# Side chains at the interface of a minibinder and a bacterial SH3b protein

The target was a bacterial SH3b domain-containing protein, and the sequence used may represent just one domain of it. Its binding site was built mostly from strands and loops, with glutamates scattered among aromatic and other polar side chains.

Target sequence: MLLGPVFASMASVGKENVNVRSAPSLKAEVLFQIRFGYPVEVEKTEGAWVQIKDWDNKTGWVYRSLINDKVQTALVIPELVNIRRGPGLKHEVVNQAESGEVYKIFEEKDGWVKIGYYLENEVIGWVRSDMVWGNESRPDHTAGK

The binder was a 63-residue miniprotein with two helices and a C-terminal loop.

Starting sequence: MKKIERIEQLAKEEKELEKLQKEHAKKEKEGKLTAEYELKTRKQKRKVMHLKARILRYNDENL

This is the structural model for those sequences.
């Protein structure tokens, strides 16, 4: 039996209506479902299953092929977040995002995250990294120490 | 929600987006465009784009 990496890594859900289960088995209770693009932190791997944690510290097991570890996403946490043309407060606001929206991450720079749509890989702008959950460089209290 | 229901929802939301885009253009032409109208249209576009992405990747299996 092979355990996955010791470190946690950020990934996203690659399908809509994905089951999160109490154990790494198709016979295990479905605890809740997660949507396409939902960001997850991969805690460990057990065979064909990965254990994930979400923004609300809920955990469970997901079938491994349903997780995309090559695409990171950003879940918008506050009610309203400005989307800016560039990474910094000096850049004009070009859109807004609302709590619960999920975006593909294209780049991270200096406490900002470049986000956009999965569809056509359309970039829509930059948000502060402390307004989202799911980016790779989001330590609890220490970005870039 | 089943995939077919999401497809039906997408058609509805796209029609609403078209309506909002026409209203936006009218307000702009009349010099009455506000941030509220701009945000409403952008919000509806975001809804459409997210829904399209979810439909394309629907999990039909009990995994």
């Amino acid at each position: 039996m092979l355990l996955g990496p010791v470190f946690a890594s950020m990934a996203s859900v690659g399908k809509e209506n994905v089951n999160v289960r109490s154990a790494p088995s198709l016979k295990a209770e479905v605890l809740f479902q997660i949507r396409f693009g939902y960001p997850v932190e991969v805690e460990k791997t057990e065979g064909a299953w990965v254990q994930i944690k979400d923004w609300d510290n809920k955990t469970g097991w997901v079938y491994r092929s349903l997780i995309n570890d090559k695409v990171q996403t950003a879940l918008v946490i506050p009610e309203l977040v400005n989307i800016r043309r560039g990474p910094g407060l000096k850049h004009e606001v070009v859109n807004q995002a609302e709590s619960g929206e999920v975006y593909k991450i294209f780049e991270e720079k200096d406490g900002w995250v470049k986000i956009g749509y999965y569809l056509e890989n359309e970039v829509i702008g930059w948000v502060r990294s402390d307004m989202v959950w799911g980016n790779e460089s989001r330590p609890d209290h220490t970005a870039g120490k | 929600m089943k995939k077919i229901e999401r497809i039906e929802q997408l058609a509805k939301e796209e029609k609403e987006l078209e309506k909002l885009q026409k209203e936006h253009a009218k307000k702009e032409k009349e010099g009455k465009l506000t941030a509220e109208y701009e945000l409403k249209t952008r919000k509806q576009k975001r809804k459409v784009m997210h829904l399209k992405a979810r439909i394309l990747r629907y999990n039909d299996e009990n995994l």

All structures and outcomes here came from computation, and none was measured in an experiment. Each variant was made from the working design, meaning the best design up to that point, and was compared with it.

## Helix 2 and the loop that follows it

The R46→M change lowered predicted binding to the target. In the starting design, R46 on binder helix 2 hydrogen-bonded to the target's N95 and Q96 backbone and formed salt bridges with its E98 and E101. Methionine has neither a charge nor a side-chain hydrogen-bond donor, which probably explained the loss, although the variant could not be placed reliably on the target.

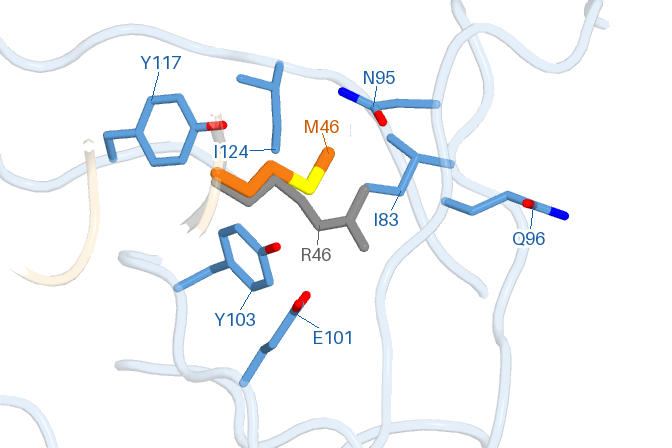
R46→M overlaid on the starting pose, with the old side chain gray, the new one orange and target residues, including N95, Q96 and E101, blue. Throughout, dashed lines are the polar contacts of just the one model drawn; the text goes by what most predictions agree on, which may be fewer bonds.

In the K52→E variant, the modelled interaction was weakened. K52, also on binder helix 2, had only grazed the target's L119, and no dependable bound structure emerged with glutamate. Reversing a charge near a glutamate-rich site may have been unfavorable, but the original contact did not account for the result.

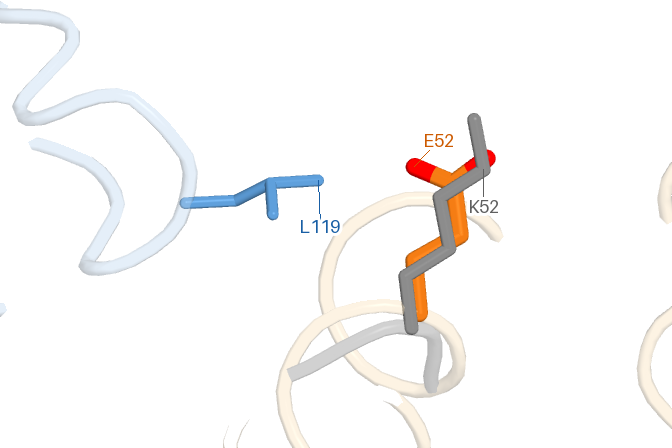
K52→E overlaid on the starting pose, beside target L119.

Predicted binding with A53→I and N59→W together worsened. The binder's A53 had rested against target F36, while N59, in the binder's loop, had hydrogen-bonded to the backbone of target E16 and N17. Both changes added bulk, but the variant's position on the target was uncertain, and neither could be blamed alone.

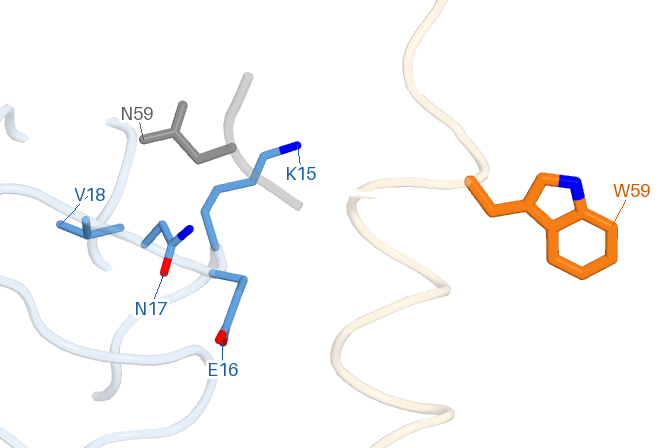
N59→W overlaid on the starting pose, near target K15, E16, N17 and V18.

Relative to the working design, R46→K with N59→Q weakened the computed association. Lysine kept the charge of the binder's arginine without its branched tip, and glutamine lengthened the asparagine by one carbon. Conservative as these changes looked, they yielded no trustworthy complex, and their effects could not be separated.

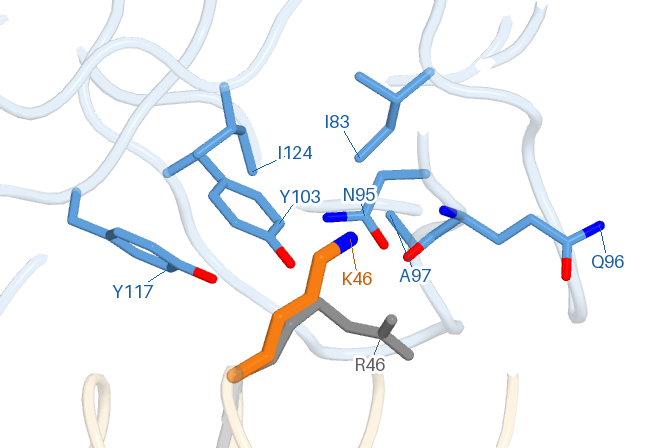
R46→K overlaid on the starting pose, among target N95, Q96, Y103 and Y117.

When Y58→F was tried, binding dropped in the model. Y58 in the binder's loop had lain against target E16 and N17 and hydrogen-bonded to N17. Phenylalanine lacks only the hydroxyl group, but without a reliable placement of the variant, the cause of the drop remained open.

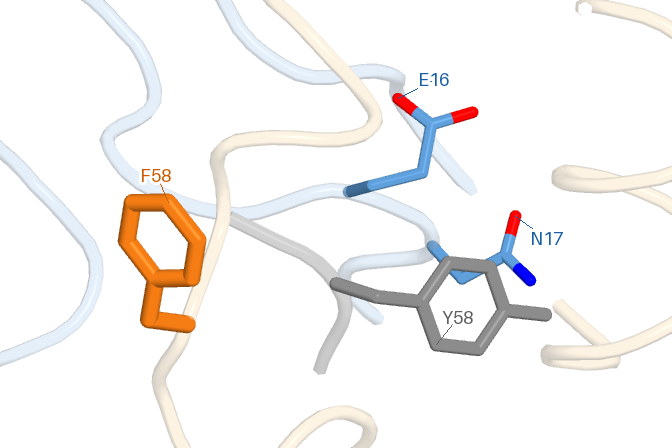
Y58→F overlaid on the starting pose, next to target E16 and N17.

## The helices and the target's strands

In the R42→N variant, the predicted interaction was greatly strengthened, and this became the working design. On binder helix 2, both the old arginine and the new asparagine hydrogen-bonded to the backbone of target V94 and sat against N95, so the contacts alone did not explain the gain. One possibility is that a short amide made the same bond to the strand while giving up less freedom of movement than a long, flexible arginine.

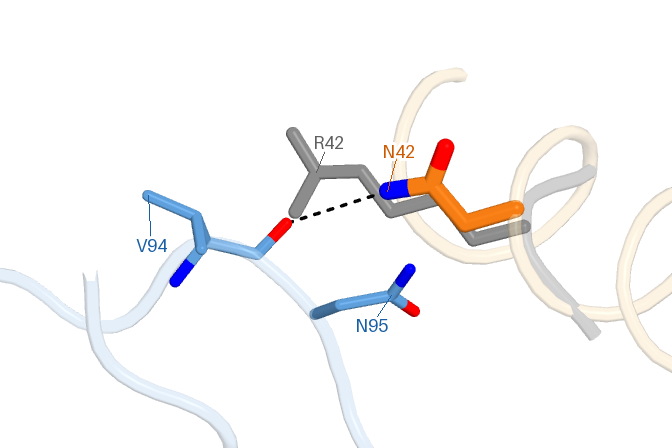
R42→N beside target V94 and N95.

Modelled binding with H50→E worsened. The histidine on binder helix 2 had touched target E101 and Y103 and hydrogen-bonded to Y103. Glutamate exchanged these contacts for a salt bridge with target R35, and the binder's R46 lost its bridge to target E98. The new ion pair apparently did not repay the loss of a ring that could both pack and hydrogen-bond.

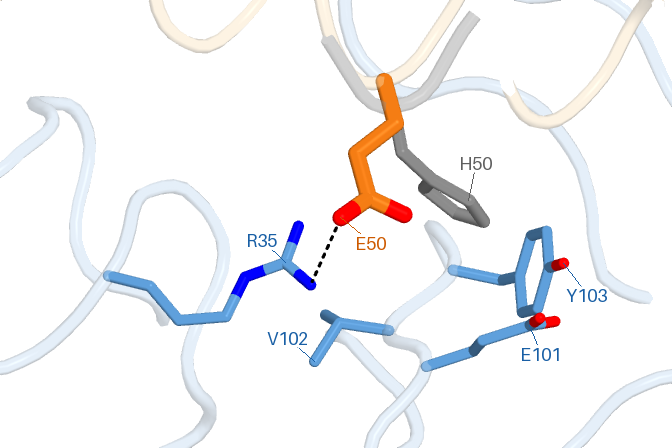
H50→E with target R35, E101, V102 and Y103.

Compared with the working design, R6→L with A35→K strengthened the predicted association, and both changes were carried forward. On binder helix 1, leucine gave up the arginine's salt bridge to target E16 and hardly reached that residue. On helix 2, where alanine had made no lasting contact, lysine formed a salt bridge with target E92 and a hydrogen bond to the V93 backbone.

Other contacts shifted too: binder L39 settled against target N95, and binder R46 gained contact with target Y117 but lost its bridge to E98. The lysine's new bonds offered a plausible explanation, but neither change was tested alone.

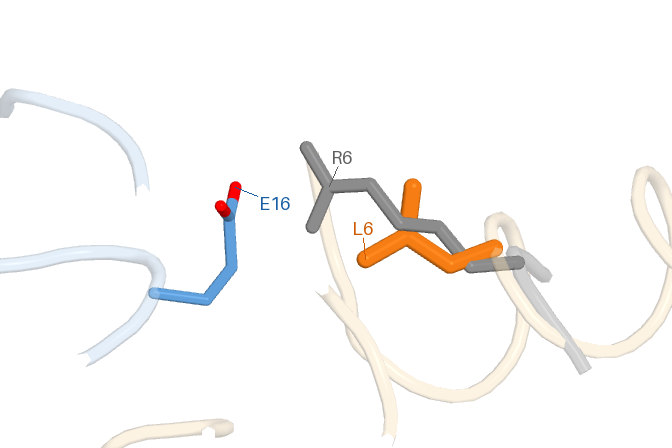
R6→L near target E16.

## The C-terminal loop and the face of helix 2

With L63→M, predicted binding held steady, and the working design kept its leucine. Either side chain at the binder's C-terminus lay against the target's Y63, while the residue's backbone hydrogen bond moved from target R21 to N19. Two hydrophobic side chains of similar size seemed to serve equally well.

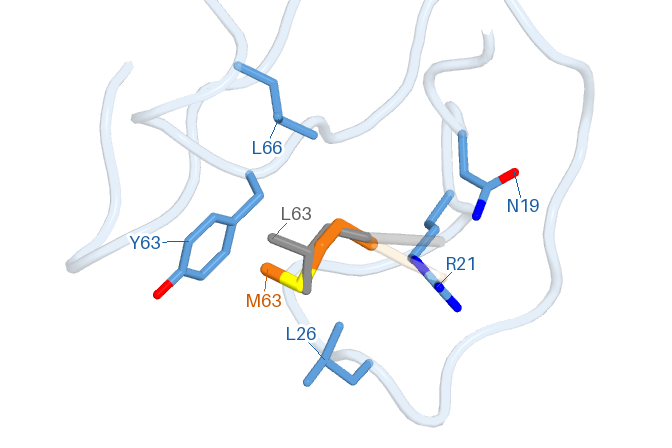
Binder L63→M among target N19, R21, L26, Y63 and L66.

In the R46→W variant, the computed interaction was weakened. Tryptophan still leaned on target Y117 but lost the arginine's hydrogen bonds to N95 and the Q96 backbone and its salt bridge to E101. The binder's K43 took over the bonds to target Q96 and E101 at the expense of its own bridge to E98, and binder N42 came away from target V94 and N95. A bulky ring appeared to suit this polar patch poorly and to disturb its neighbors as well.

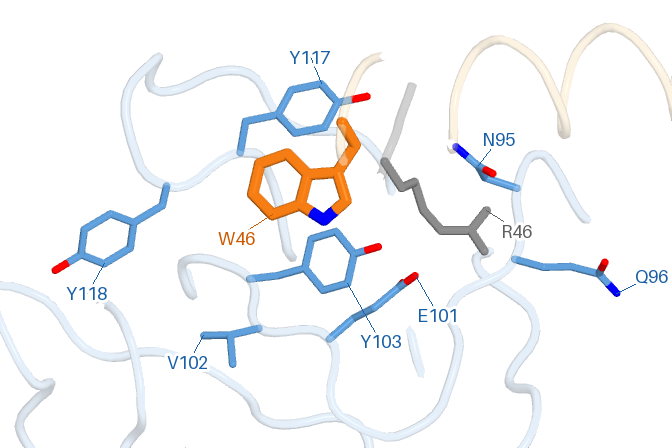
R46→W with target N95, Q96, E101 and Y117.

Binding with Y58→N was predicted to hold, and the change was not kept. Asparagine only brushed target K15, E16 and N17, and binder N59 lost its hydrogen bonds to that loop. New contacts may have compensated, including a hydrogen bond from the backbone of binder M1 to target N17 and packing of binder N59 against target K15. The tyrosine was thus dispensable here, even though phenylalanine had fared worse in the starting design.

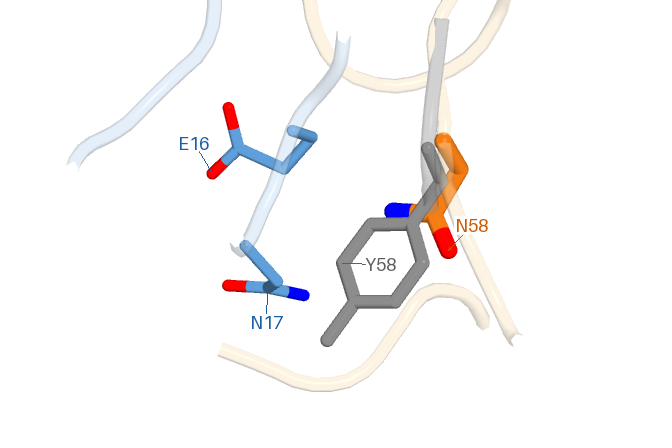
Y58→N next to target E16 and N17.

Relative to the working design, R54→E left the modelled association about the same, so arginine stayed. On binder helix 2, R54 had formed a salt bridge with target E16 while lying close to the positive target R35. Glutamate still touched E16, but now as a like charge. With target neighbors of both signs, either charge met some repulsion, which may be why neither had the advantage.

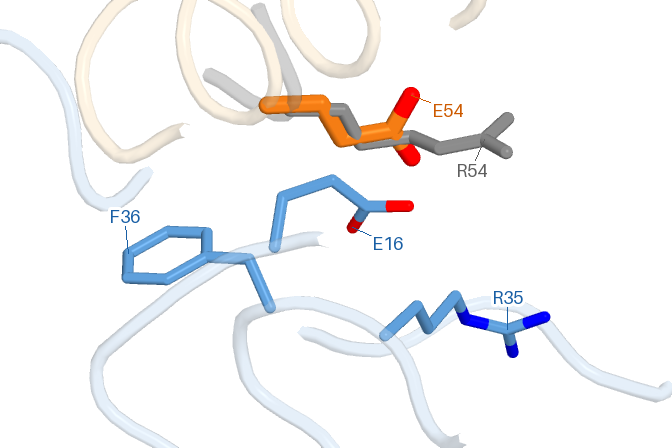
R54→E with target E16, R35 and F36.

When R46→K was tried alone, predicted binding dropped. Lysine kept the salt bridge to target E101, the hydrogen bond to the Q96 backbone and the contact with Y117, but it no longer bonded to N95 or packed against Q96. This suggested that positive charge was only part of the requirement. Arginine's flat guanidinium group can donate hydrogen bonds across a wider span than lysine's single amino group.

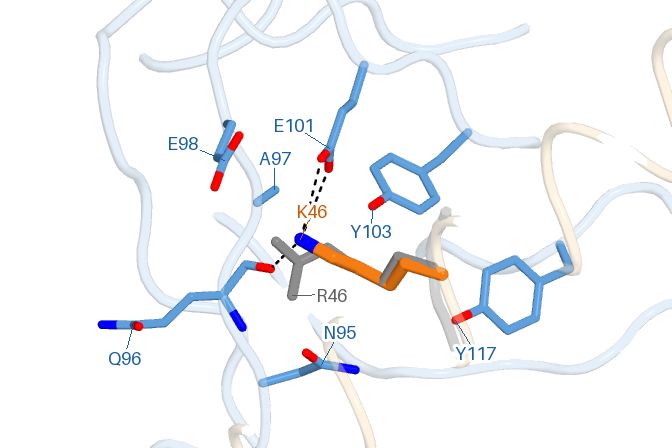
R46→K among target N95, Q96, E101 and Y117.

In the variant carrying N42→V and Y58→I, the modelled interaction was greatly weakened. Valine stayed against target N95 but could not replace the side-chain hydrogen bond to the V94 backbone. Isoleucine stayed against target E16 but lost both the packing and the hydrogen bond with N17. Removing polar anchors from two distant parts of the interface probably caused the fall, though the share due to each was unknown.

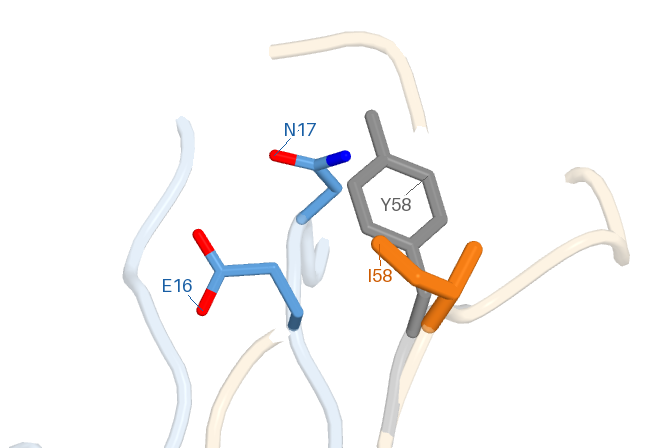
Y58→I beside target E16 and N17.

## Around the target's aromatic residues

Predicted binding with R57→F improved, and the change joined the working design. At the end of binder helix 2, phenylalanine preserved the arginine's contacts with target K15 and F36, along with the backbone-to-backbone hydrogen bond to E16, and it also reached target Y118. A surface formed by F36 and Y118 plausibly suited another aromatic ring better than a charged group. In the binder's loop, N59 and L63 also gained contacts with target K15 and L66, respectively.

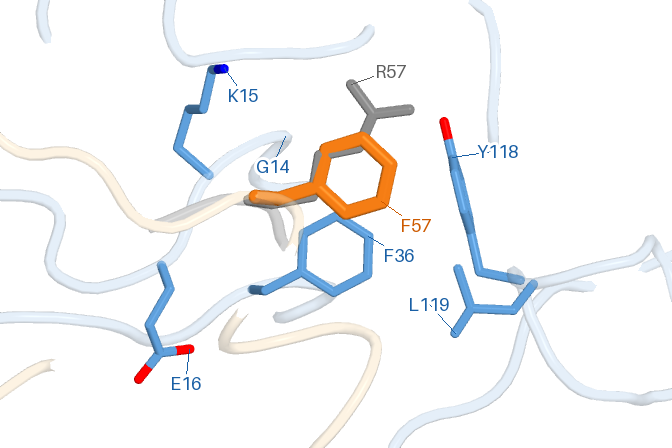
R57→F with target K15, E16, F36 and Y118.

Against this working design, K45→W greatly weakened the computed association. The lysine on binder helix 2 had formed a salt bridge with target E122, whereas tryptophan found no stable partner. The binder shifted on the target, its H50 losing the hydrogen bond to target Y103 and its F57 parting from target Y118. The salt bridge may therefore have helped hold the helix in position, although the bulk of tryptophan could also have contributed.

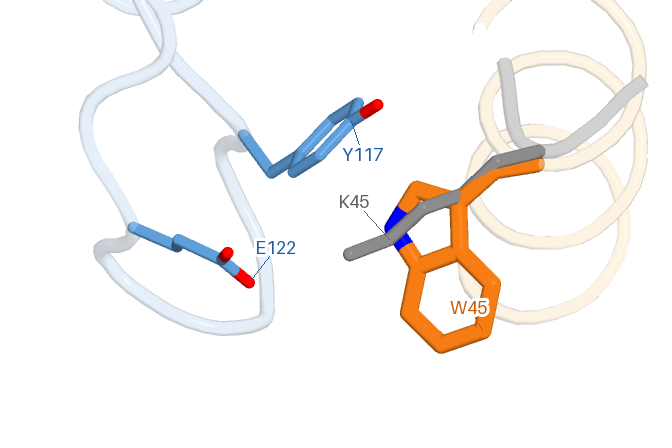
K45→W near target Y117 and E122.

When N42→I and L63→Y were tried together, binding fell in the model. Like valine before it, isoleucine touched target N95 without bonding to the V94 backbone. The binder's new terminal tyrosine kept contact with the target's Y63 and added a backbone hydrogen bond to N19, but it lost contact with target L66, and binder N62 lost its own bond to N19. The result fitted a need for a hydrogen bond at binder position 42 without isolating it.

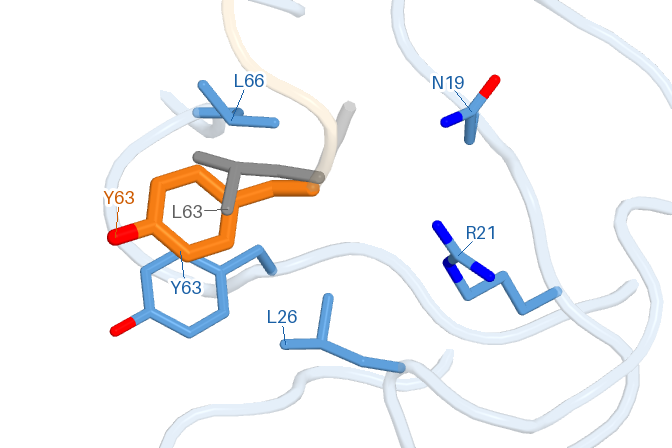
Binder L63→Y among target N19, R21, Y63 and L66.

In the A53→R variant, the predicted interaction was weakened. The small alanine on binder helix 2 had nestled against target F36 and L119. Arginine kept F36, traded L119 for Y117 and formed a salt bridge with target E120, but binder R46 and F57 lost their contacts with target Y117 and Y118, respectively. Crowding was a likely cause, and it would also fit the earlier result for the variant containing A53→I.

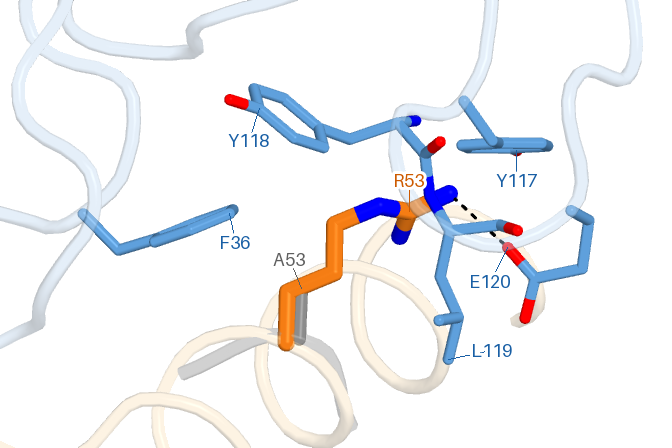
A53→R with target F36, Y117, Y118, L119 and E120.

Relative to the working design, R54→Y did not appreciably alter the predicted association, and it was not adopted. Tyrosine lay against target E16, R35 and F36, giving up the salt bridge with E16 but also removing the like charge near R35. As with glutamate at this binder position, gains and losses seemed to balance.

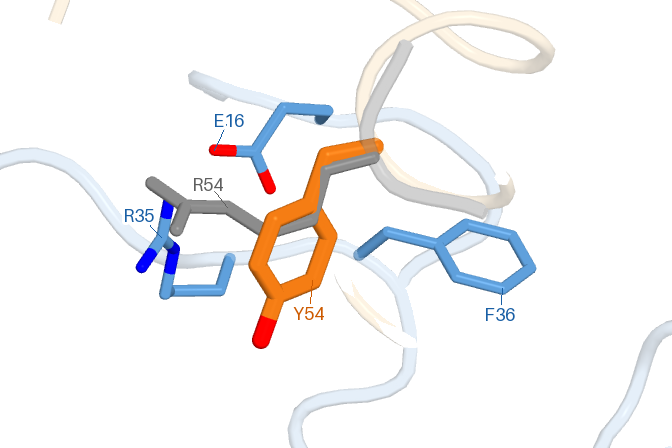
R54→Y beside target E16, R35 and F36.

## The interface as a whole

The best design of the series carried R6→L, A35→K, R42→N and R57→F, and its predicted binding was far better than that of the starting design.

Final sequence: MKKIELIEQLAKEEKELEKLQKEHAKKEKEGKLTKEYELKTNKQKRKVMHLKARILFYNDENL

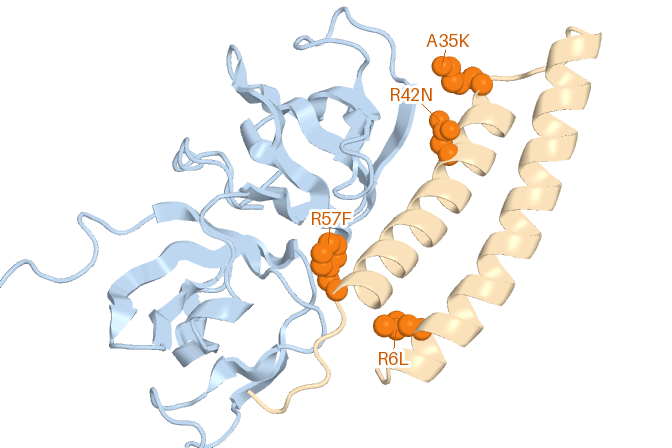
The final complex, with the target pale blue, the binder pale orange and the side chains that differ from the start shown as orange spheres.

The predictions favored a binder whose helix 2 met the target's strands and their glutamates with positive charges and well-placed hydrogen bonds. Binder position 46 called for arginine, which did better than methionine, tryptophan and even lysine. K45 paired with target E122, and H50 both packed against and bonded to target Y103. At binder position 42, asparagine was strongly preferred to arginine for the contact with the target's V94 backbone. Binder K35 extended this polar stretch to target E92, though its benefit was seen only together with L6.

Farther along the helix, the predictions favored a close nonpolar fit, with a small alanine at binder position 53 against target F36 and L119, and phenylalanine at 57 against target F36 and Y118. Other binder positions were more forgiving: 54 accepted glutamate or tyrosine, and 63 accepted methionine. Position 58 gave mixed results, tolerating asparagine in one design but not phenylalanine in another.

The changes to avoid, by these predictions, were tryptophan at binder position 45, any of the tested replacements at 46, glutamate at 50 or 52, a large side chain at 53 and, less certainly, a branched hydrophobic residue at 42. A new salt bridge did not improve modelled binding at positions 50 and 53, where it came at the cost of contacts the helix already made.